# Side-chain substitutions in a minibinder against S-adenosylmethionine decarboxylase

The chosen site on bacterial S-adenosylmethionine decarboxylase proenzyme posed a mixed chemical problem. Aromatic rings lay near acidic loops, so a 79-residue minibinder had to cover nonpolar surface while satisfying charges and backbone groups. All structures and binding changes described here were computed, not observed.

Target sequence: MTQPIPSAISPSEVVVPPTGIEWIIDAHGCDQNRLREADRLVALCRDVIGDLGLNVVGQPQVHVFPAPGGVTAVYLLSESHLTLHTYPEYGTATFNLYCCRTRPDWPWRQELTRRLDAFQVSIRSLQRGLAPGSSVAEPLATKRGQR

Starting binder sequence: MYERLEEYIELYKGLSEADRAEVKAAAREIVERDRDHLSEEVRIGVRMSKIKEVAKRNDGPSPLDGEEEFRALMEELVA

Structure prediction before any mutation:
């Protein structure tokens, strides 16, 4: 009697297709004032980039909106990009992280709770360049309680 | 369902009647304007952000049953 060897794929590991994967991170129920603070948000993005071993090309573009406030930021990276957009009026912060290689884990849920006092964090991904219905179809966010 | 829900129930129970009314009014204004276009997460988030804002006033709790009121506020999201 033989049993198949269980898959070696870690539950926290996500396969990155050749043309990349976009990570979509939404934080809801945040502290509204923190969503207006450009310095806080820039420091957050700097830590994401640094912790993941990514490299900024040039300077980020950062724009602060007039009332009711909010911040948008775009980071060109040597192999990808990171964007941020906040909505203080809804208490929502949105992030897009494009990855062209195997994605390092970043503790989005824990950090957005700590830094933005997020009530809830949603992490999703879009795998790019896959045929519709392929076996590596885009999943809902699969990382449970990321650290 | 939401990990921090009980935390926010306790925050809401600590709010004055005036602060609870402000939460209801602010959340209703935004949700009524954009209800069919906003996700459940955004609509819930608006309420939670406002609860945190008014809780900073530390005005002392209402004698009314805050948990019942909070759960009624949450039920508006699924109607």
């Amino acid at each position: 009697m033989t049993q198949p060897i269980p898959s070696a794929i870690s539950p926290s590991e996500v396969v990155v297709p050749p043309t990349g994967i976009e990570w979509i991170i939404d934080a809801h129920g945040c502290d509204q004032n923190r969503l207006r603070e450009a310095d806080r948000l820039v420091a957050l993005c700097r830590d994401v980039i640094g912790d993941l071993g990514l490299n900024v090309v040039g300077q980020p573009q950062v724009h602060v909106f007039p009332a009711p406030g909010g911040v948008t930021a775009v980071y060109l990276l040597s192999e990808s990009h990171l964007t941020l957009h906040t909505y203080p009026e809804y208490g929502t912060a949105t992030f897009n992280l494009y990855c062209c290689r195997t994605r390092p884990d970043w503790p989005w849920r824990q950090e957005l709770t700590r830094r933005l006092d997020a009530f809830q964090v949603s992490i999703r991904s879009l795998q790019r360049g896959l045929a519709p219905g392929s076996s590596v179809a885009e999943p809902l966010a699969t990382k449970r309680g990321q650290r | 369902m939401y990990e921090r829900l009980e935390e926010y129930i306790e925050l809401y129970k600590g709010l004055s009647e005036a602060d609870r009314a402000e939460v209801k009014a602010a959340a209703r204004e935004i949700v009524e304007r954009d209800r069919d276009h906003l996700s459940e997460e955004v609509r819930i988030g608006v309420r939670m952000s406002k609860i945190k804002e008014v809780a900073k006033r530390n005005d002392g709790p209402s004698p009314l049953d805050g948990e019942e009121e909070f759960r009624a506020l949450m039920e508006e999201l699924v109607a």

Substitutions refer to the binder, and each mutant was built on and compared with the best design so far.

## G45N and K52V

Binder Gly45, in helix 3, grazed target His28, Gly29 and Tyr90. Lys52 formed a salt bridge with target Asp117 and hydrogen-bonded to the Gly29 and Asp117 backbones. The prediction for this pair was a large loss in affinity. The mutant could not be placed reliably on the target. Valine cannot replace lysine's polar bonds, and asparagine may have crowded the space that glycine left open.

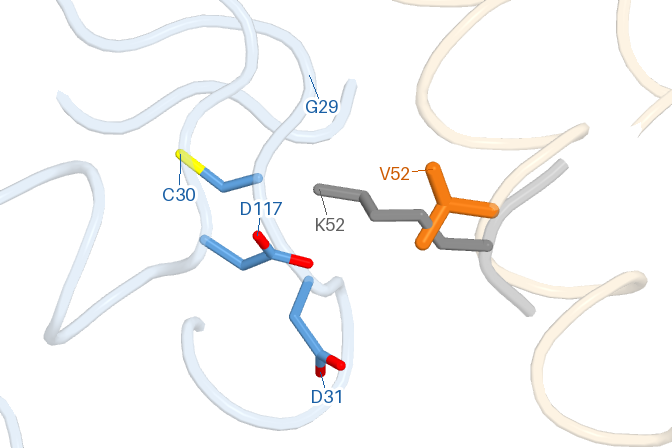
K52V near target Gly29, Cys30, Asp31 and Asp117, overlaid on the earlier pose, with the old side chain gray, the new one orange and target residues blue. Each close-up shows one of several predicted models, with close polar atoms joined by dashes; a bond that most other predictions lack is treated as absent in the text.

## R4E, L5R and V46I

Binder Arg4 lay against target Thr113 and Phe119, paired with the Asp117 carboxylate and hydrogen-bonded to the Asp117 and Ala118 backbones. Leu5 skimmed target Phe119, and Val46 contacted Tyr90. According to the model, these substitutions greatly weakened the interface. No dependable binding geometry emerged. Repulsion between Glu4 and target Asp117 was a plausible contributor.

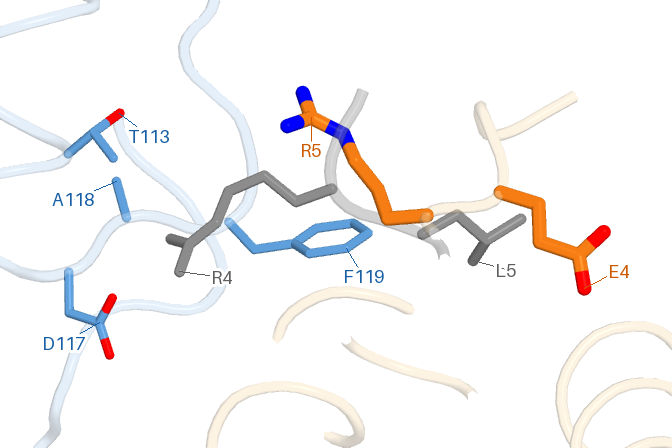
R4E and L5R overlaid on the earlier pose, with target Thr113, Asp117, Ala118 and Phe119.

## R4K, L5V and D34Q

Binder Arg4 bonded to the target's Asp117 loop, while Leu5 and Asp34 lightly touched target Phe119 and Tyr90, respectively. With these substitutions, the binder was predicted to bind far less tightly. Its position was unresolved. Lysine keeps the charge but lacks arginine's flat array of hydrogen-bond donors, which may have mattered, although R4K was not tested alone.

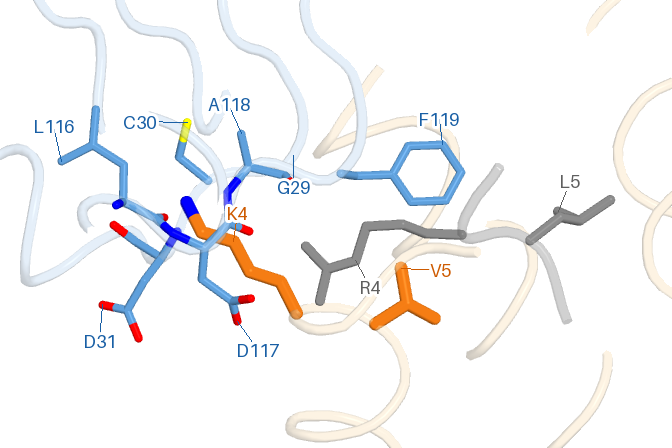
R4K and L5V overlaid on the earlier pose, near target Asp117, Ala118 and Phe119.

## M48W and E53K

Binder Met48 rested on target Phe119, and Glu53 brushed Gln32. The mutant behaved in the model as a severely compromised binder. It had no well-defined placement. A rigid indole may not have fitted where flexible methionine did, but the charge reversal at position 53 could also have been responsible.

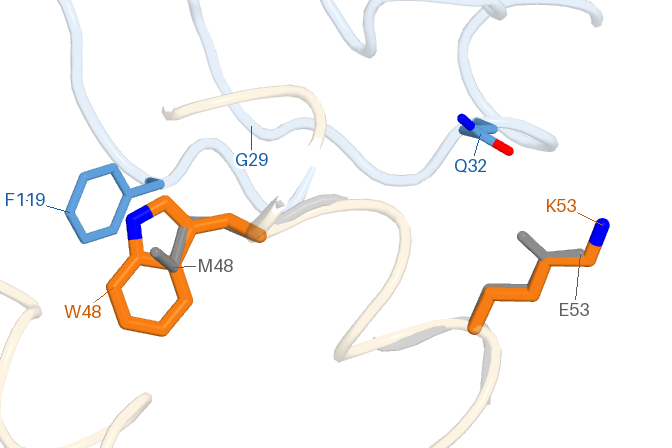
M48W and E53K with target Gly29, Gln32 and Phe119.

## V42L, G45H and K56H

Binder Val42 contacted target Tyr90, Gly45 sat close to His28, Gly29 and Tyr90, and Lys56 paired with Asp31. Introducing these substitutions gave much looser predicted binding. The modelled complex was too uncertain to assign contacts. Larger residues at positions 42 and 45 could have pushed helix 3 away, and a mostly neutral histidine would replace the Lys56 charge poorly.

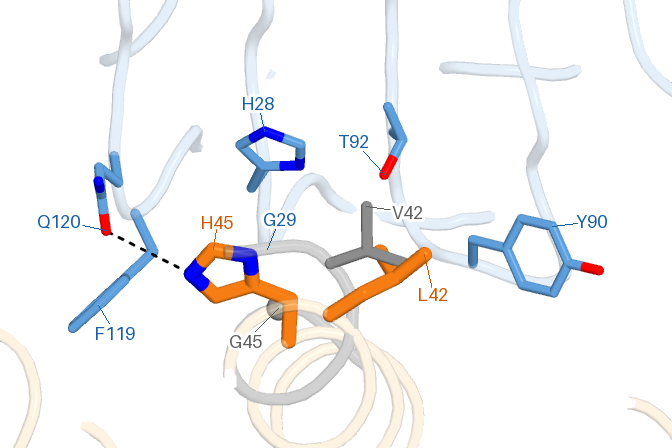
G45H and V42L near target His28, Gly29, Tyr90 and Phe119.

## R4H, I44M and V46A

Binder Arg4 linked target Thr113, Asp117, Ala118 and Phe119, while Ile44 met Phe119 and Val46 met Tyr90. The computed result was a large drop in affinity. Met44 and Ala46 kept their partners, and Ala46 added a backbone-to-backbone hydrogen bond with target Tyr90. His4, however, reached only Thr113, suggesting that loss of arginine's polar network outweighed the new bond.

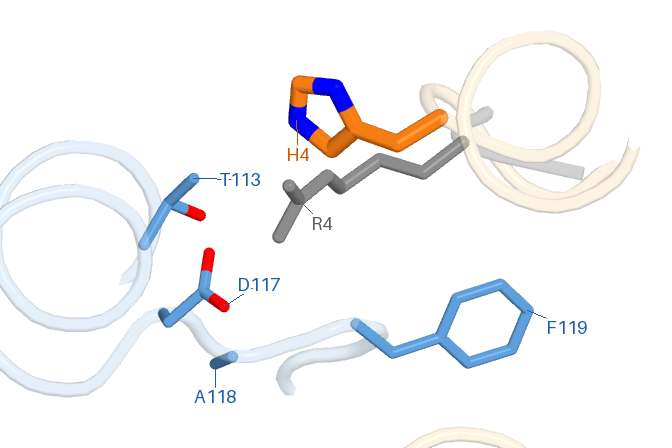
R4H with target Thr113, Asp117, Ala118 and Phe119.

## Y2W, Y8I and K52D

Binder Tyr2 lay on target Phe119 and Gln120, Tyr8 on Phe119, and Lys52 bridged Gly29 and Asp117. The model indicated a much weaker interface. It settled on no trustworthy arrangement. Asp52 would face the like charge of target Asp117, and both tyrosine replacements may have disturbed the fit around Phe119.

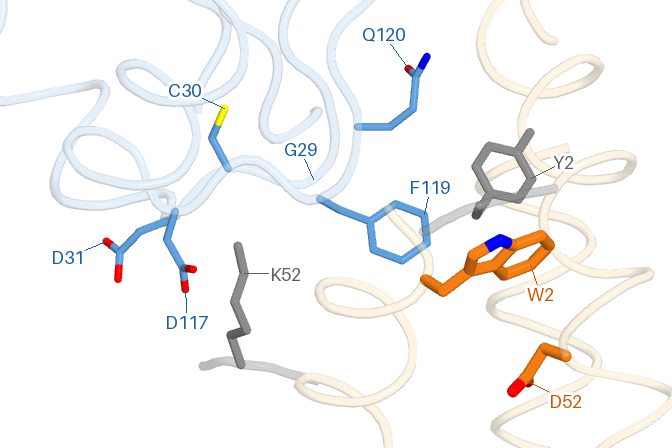
K52D and Y2W overlaid on the earlier pose, near target Gly29, Asp117, Phe119 and Gln120.

## I30V, E41N and M48K

Binder Ile30, Glu41 and Met48 contacted target Tyr90, His28 and Phe119, respectively. This mutant appeared, in the prediction, to bind far less tightly. Its contacts could not be established. Placing a charged amine in the nonpolar cluster around target Phe119 was one likely cost.

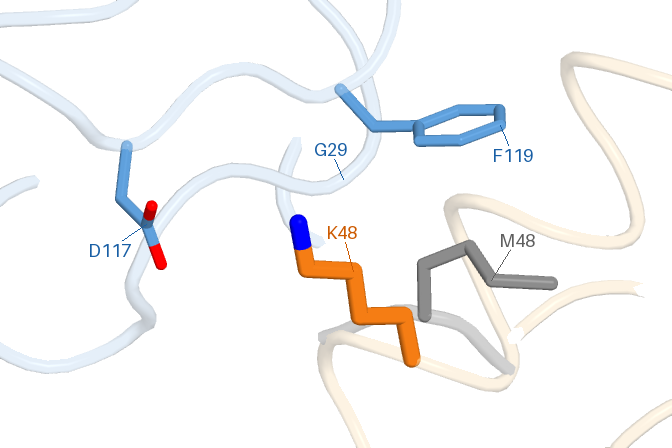
M48K with target Gly29, Asp117 and Phe119.

## V42I, M48F and K56V

Binder Val42 touched target Tyr90, Met48 touched Phe119, and Lys56 formed a salt bridge with Asp31. The variant was modelled as a much poorer binder. No reliable complex was obtained. Valine could not maintain the salt bridge, and the bulkier residues at positions 42 and 48 may have fitted badly despite remaining hydrophobic.

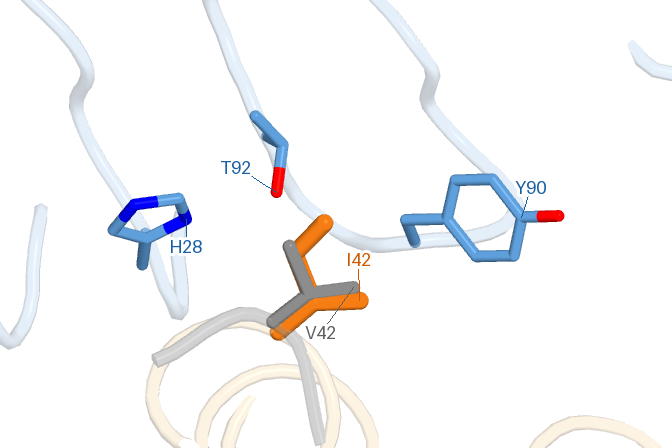
V42I with target His28, Tyr90 and Thr92.

## M1V and I30V

Binder Met1 had no persistent target contact, and Ile30, in helix 2, leaned on target Tyr90. Introducing both valines gave tighter predicted binding, and both were carried forward. Val30 kept the Tyr90 contact, while Val1 stayed unengaged. The smaller residue may have let helix 2 settle better, since binder Asp34 hydrogen-bonded to Tyr90 in this design, but neither substitution was isolated. I30V alone therefore seemed unlikely to explain the earlier loss with E41N and M48K.

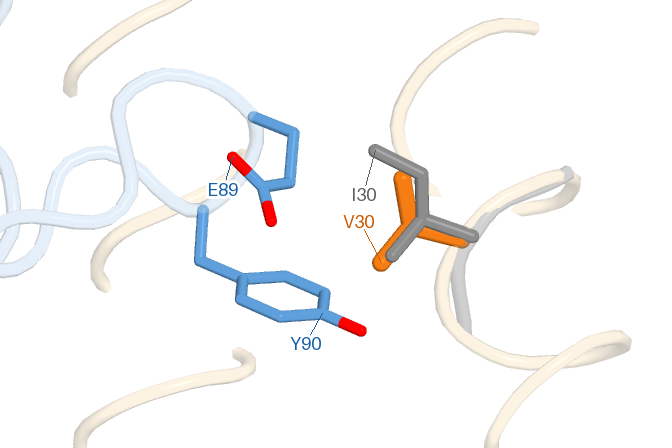
I30V with target Glu89 and Tyr90.

## M48V and K56S

Binder Met48 covered part of target Phe119, and Lys56 paired with Asp31. The prediction pointed to a large loss in affinity. Val48 touched target Gly29 and Phe119, but Ser56 had no lasting partner. Binder Arg4 also lost its Phe119 contact and its hydrogen bond to the Asp117 backbone, so the disturbance apparently spread beyond the substituted sites.

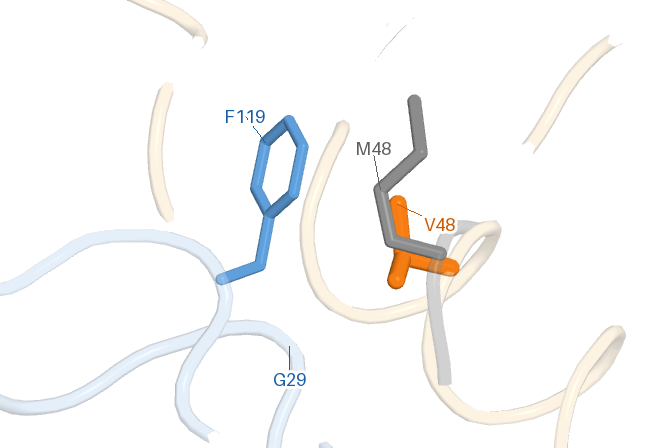
M48V with target Gly29 and Phe119.

## Y8F and E53D

Binder Tyr8, in helix 1, contacted target Phe119, and Glu53 only grazed Gln32. In the model, these substitutions sharply weakened the interface. Phe8 still met Phe119, whereas Asp53 no longer reached the target. Such small contact changes did not explain the size of the loss, though aspartate's lower helix propensity may have contributed.

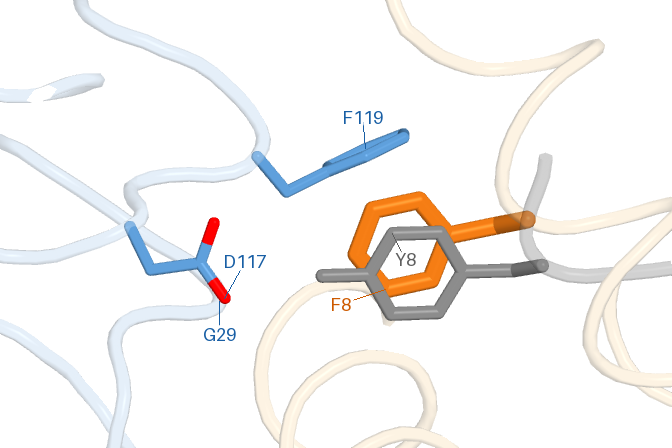
Y8F with target Gly29, Asp117 and Phe119.

## E3D, H37R and L64G

Binder Glu3, His37 and Leu64 had no sustained contact with the target. With these substitutions, the binder was predicted to bind less tightly. The new residues were also unengaged. Binder Ser49 gained a hydrogen bond to the target Gly29 backbone and lost contact with Gln32, an exchange that gave no clear reason for the decline.

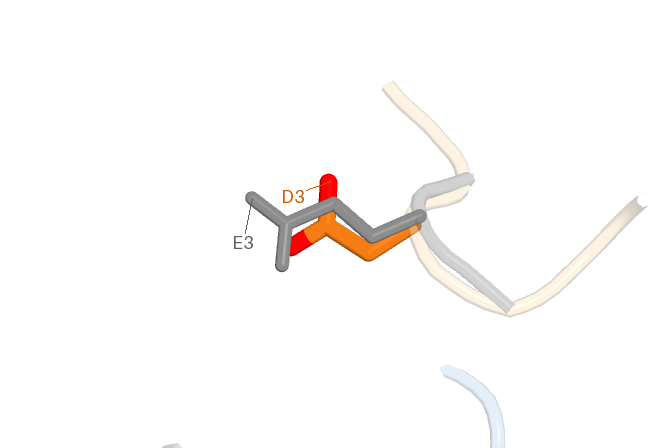
E3D, with no target residue close enough to be drawn.

## R4H, D34M and E41D

Binder Arg4 held the target's Asp117 loop, Asp34 hydrogen-bonded to Tyr90, and Glu41 lay against His28. The mutant behaved computationally as a badly compromised binder. Its orientation remained uncertain. Histidine had already failed to reproduce arginine's contacts, and methionine would be a poor hydrogen-bond partner for target Tyr90.

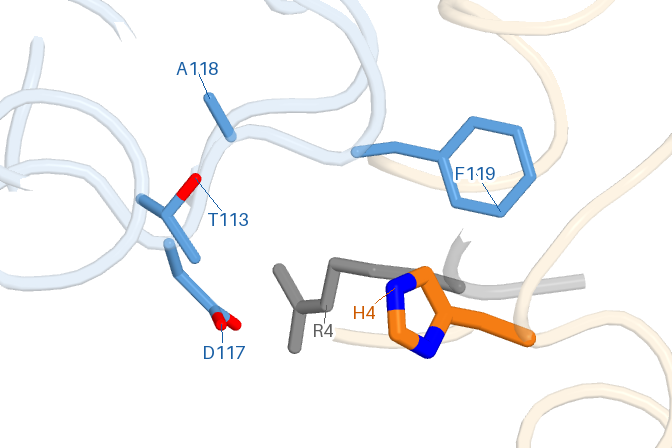
R4H beside target Thr113, Asp117, Ala118 and Phe119.

## E3D, R47L and P63A

Binder Glu3, Arg47 and Pro63 lacked stable target partners. Introducing these substitutions tightened the modelled binding, and all were retained. Asp3 formed a salt bridge with target Arg147, while Leu47 and Ala63 remained unengaged. The bridge may have helped, but E3D had made no such contact in the earlier, weaker mutant, so its effect probably depended on context.

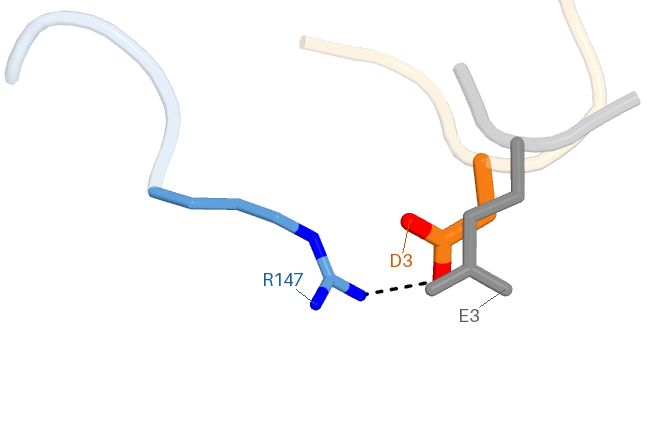
E3D with target Arg147.

## Y12W, E40P and R43K

Binder Tyr12, Glu40 and Arg43 made no consistent target contact. The prediction was a gain in affinity, and this mutant became the best design so far. None of the replacements engaged the target steadily, so the benefit was presumably indirect. Proline near the start of helix 3 might have helped to fix that helix in place.

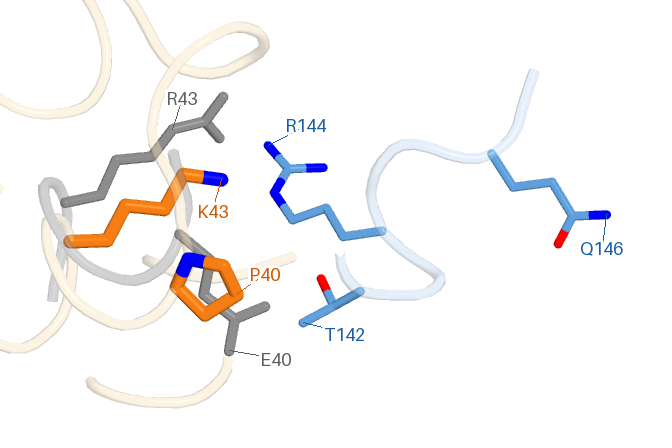
E40P and R43K with target Thr142, Arg144 and Gln146.

## H37R, L64G and F70L

Binder His37, Leu64 and Phe70 had no regular target partners. The model indicated that these substitutions left interface strength about the same, and they were not kept. The replacements made no steady contacts. Binder Ser49 again traded target Gln32 for a hydrogen bond to the Gly29 backbone, while Lys52 lost its backbone bonds to Gly29 and Asp117. These changes may have offset one another.

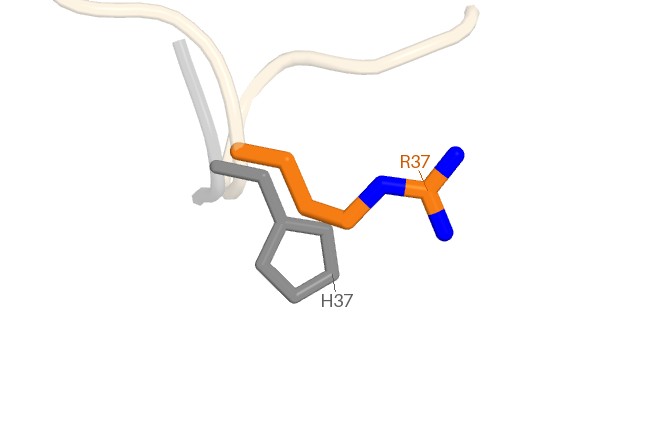
H37R, with no target residue near enough to be shown.

## The resulting design

The best design overall combined M1V, E3D, Y12W, I30V, E40P, R43K, R47L and P63A. It was predicted to bind far better than the starting design, with a confidently modelled interface. Here, binder Asp3 paired with target Arg109 rather than Arg147, and Leu38 also contacted Tyr90.

Final binder sequence: VYDRLEEYIELWKGLSEADRAEVKAAAREVVERDRDHLSPEVKIGVLMSKIKEVAKRNDGPSALDGEEEFRALMEELVA

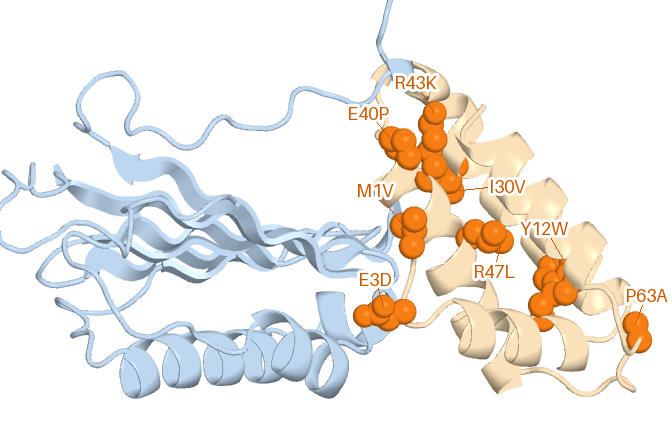
The final complex, with the target pale blue, the binder pale orange and side chains that differ from the start as orange spheres.

## What the predictions favored at this site

The predictions favored long, positively charged binder residues at the target's acidic loops: Arg4 and Lys52 at Asp117, and Lys56 at Asp31. Arg4, Lys52 and Ser49 also supplied hydrogen bonds to the target backbone. Around target Phe119, the preferred arrangement was aromatic Tyr2 and Tyr8 with aliphatic Ile44 and flexible Met48. Target Tyr90 was best met by compact valines at binder positions 30, 42 and 46, together with Leu38 and a hydrogen-bonding Asp34. Binder Glu41 lay against target His28, and an acidic residue at position 3 could reach a target arginine.

The changes to avoid were replacing Arg4, even with lysine, removing the charge of Lys52 or Lys56, enlarging Gly45, and exchanging Met48 for an aromatic, branched or charged residue. Because substitutions came in groups, these preferences remained inferences. The predicted gains came from keeping the central contacts, accommodating a slightly smaller residue beside target Tyr90 and varying positions outside the interface core.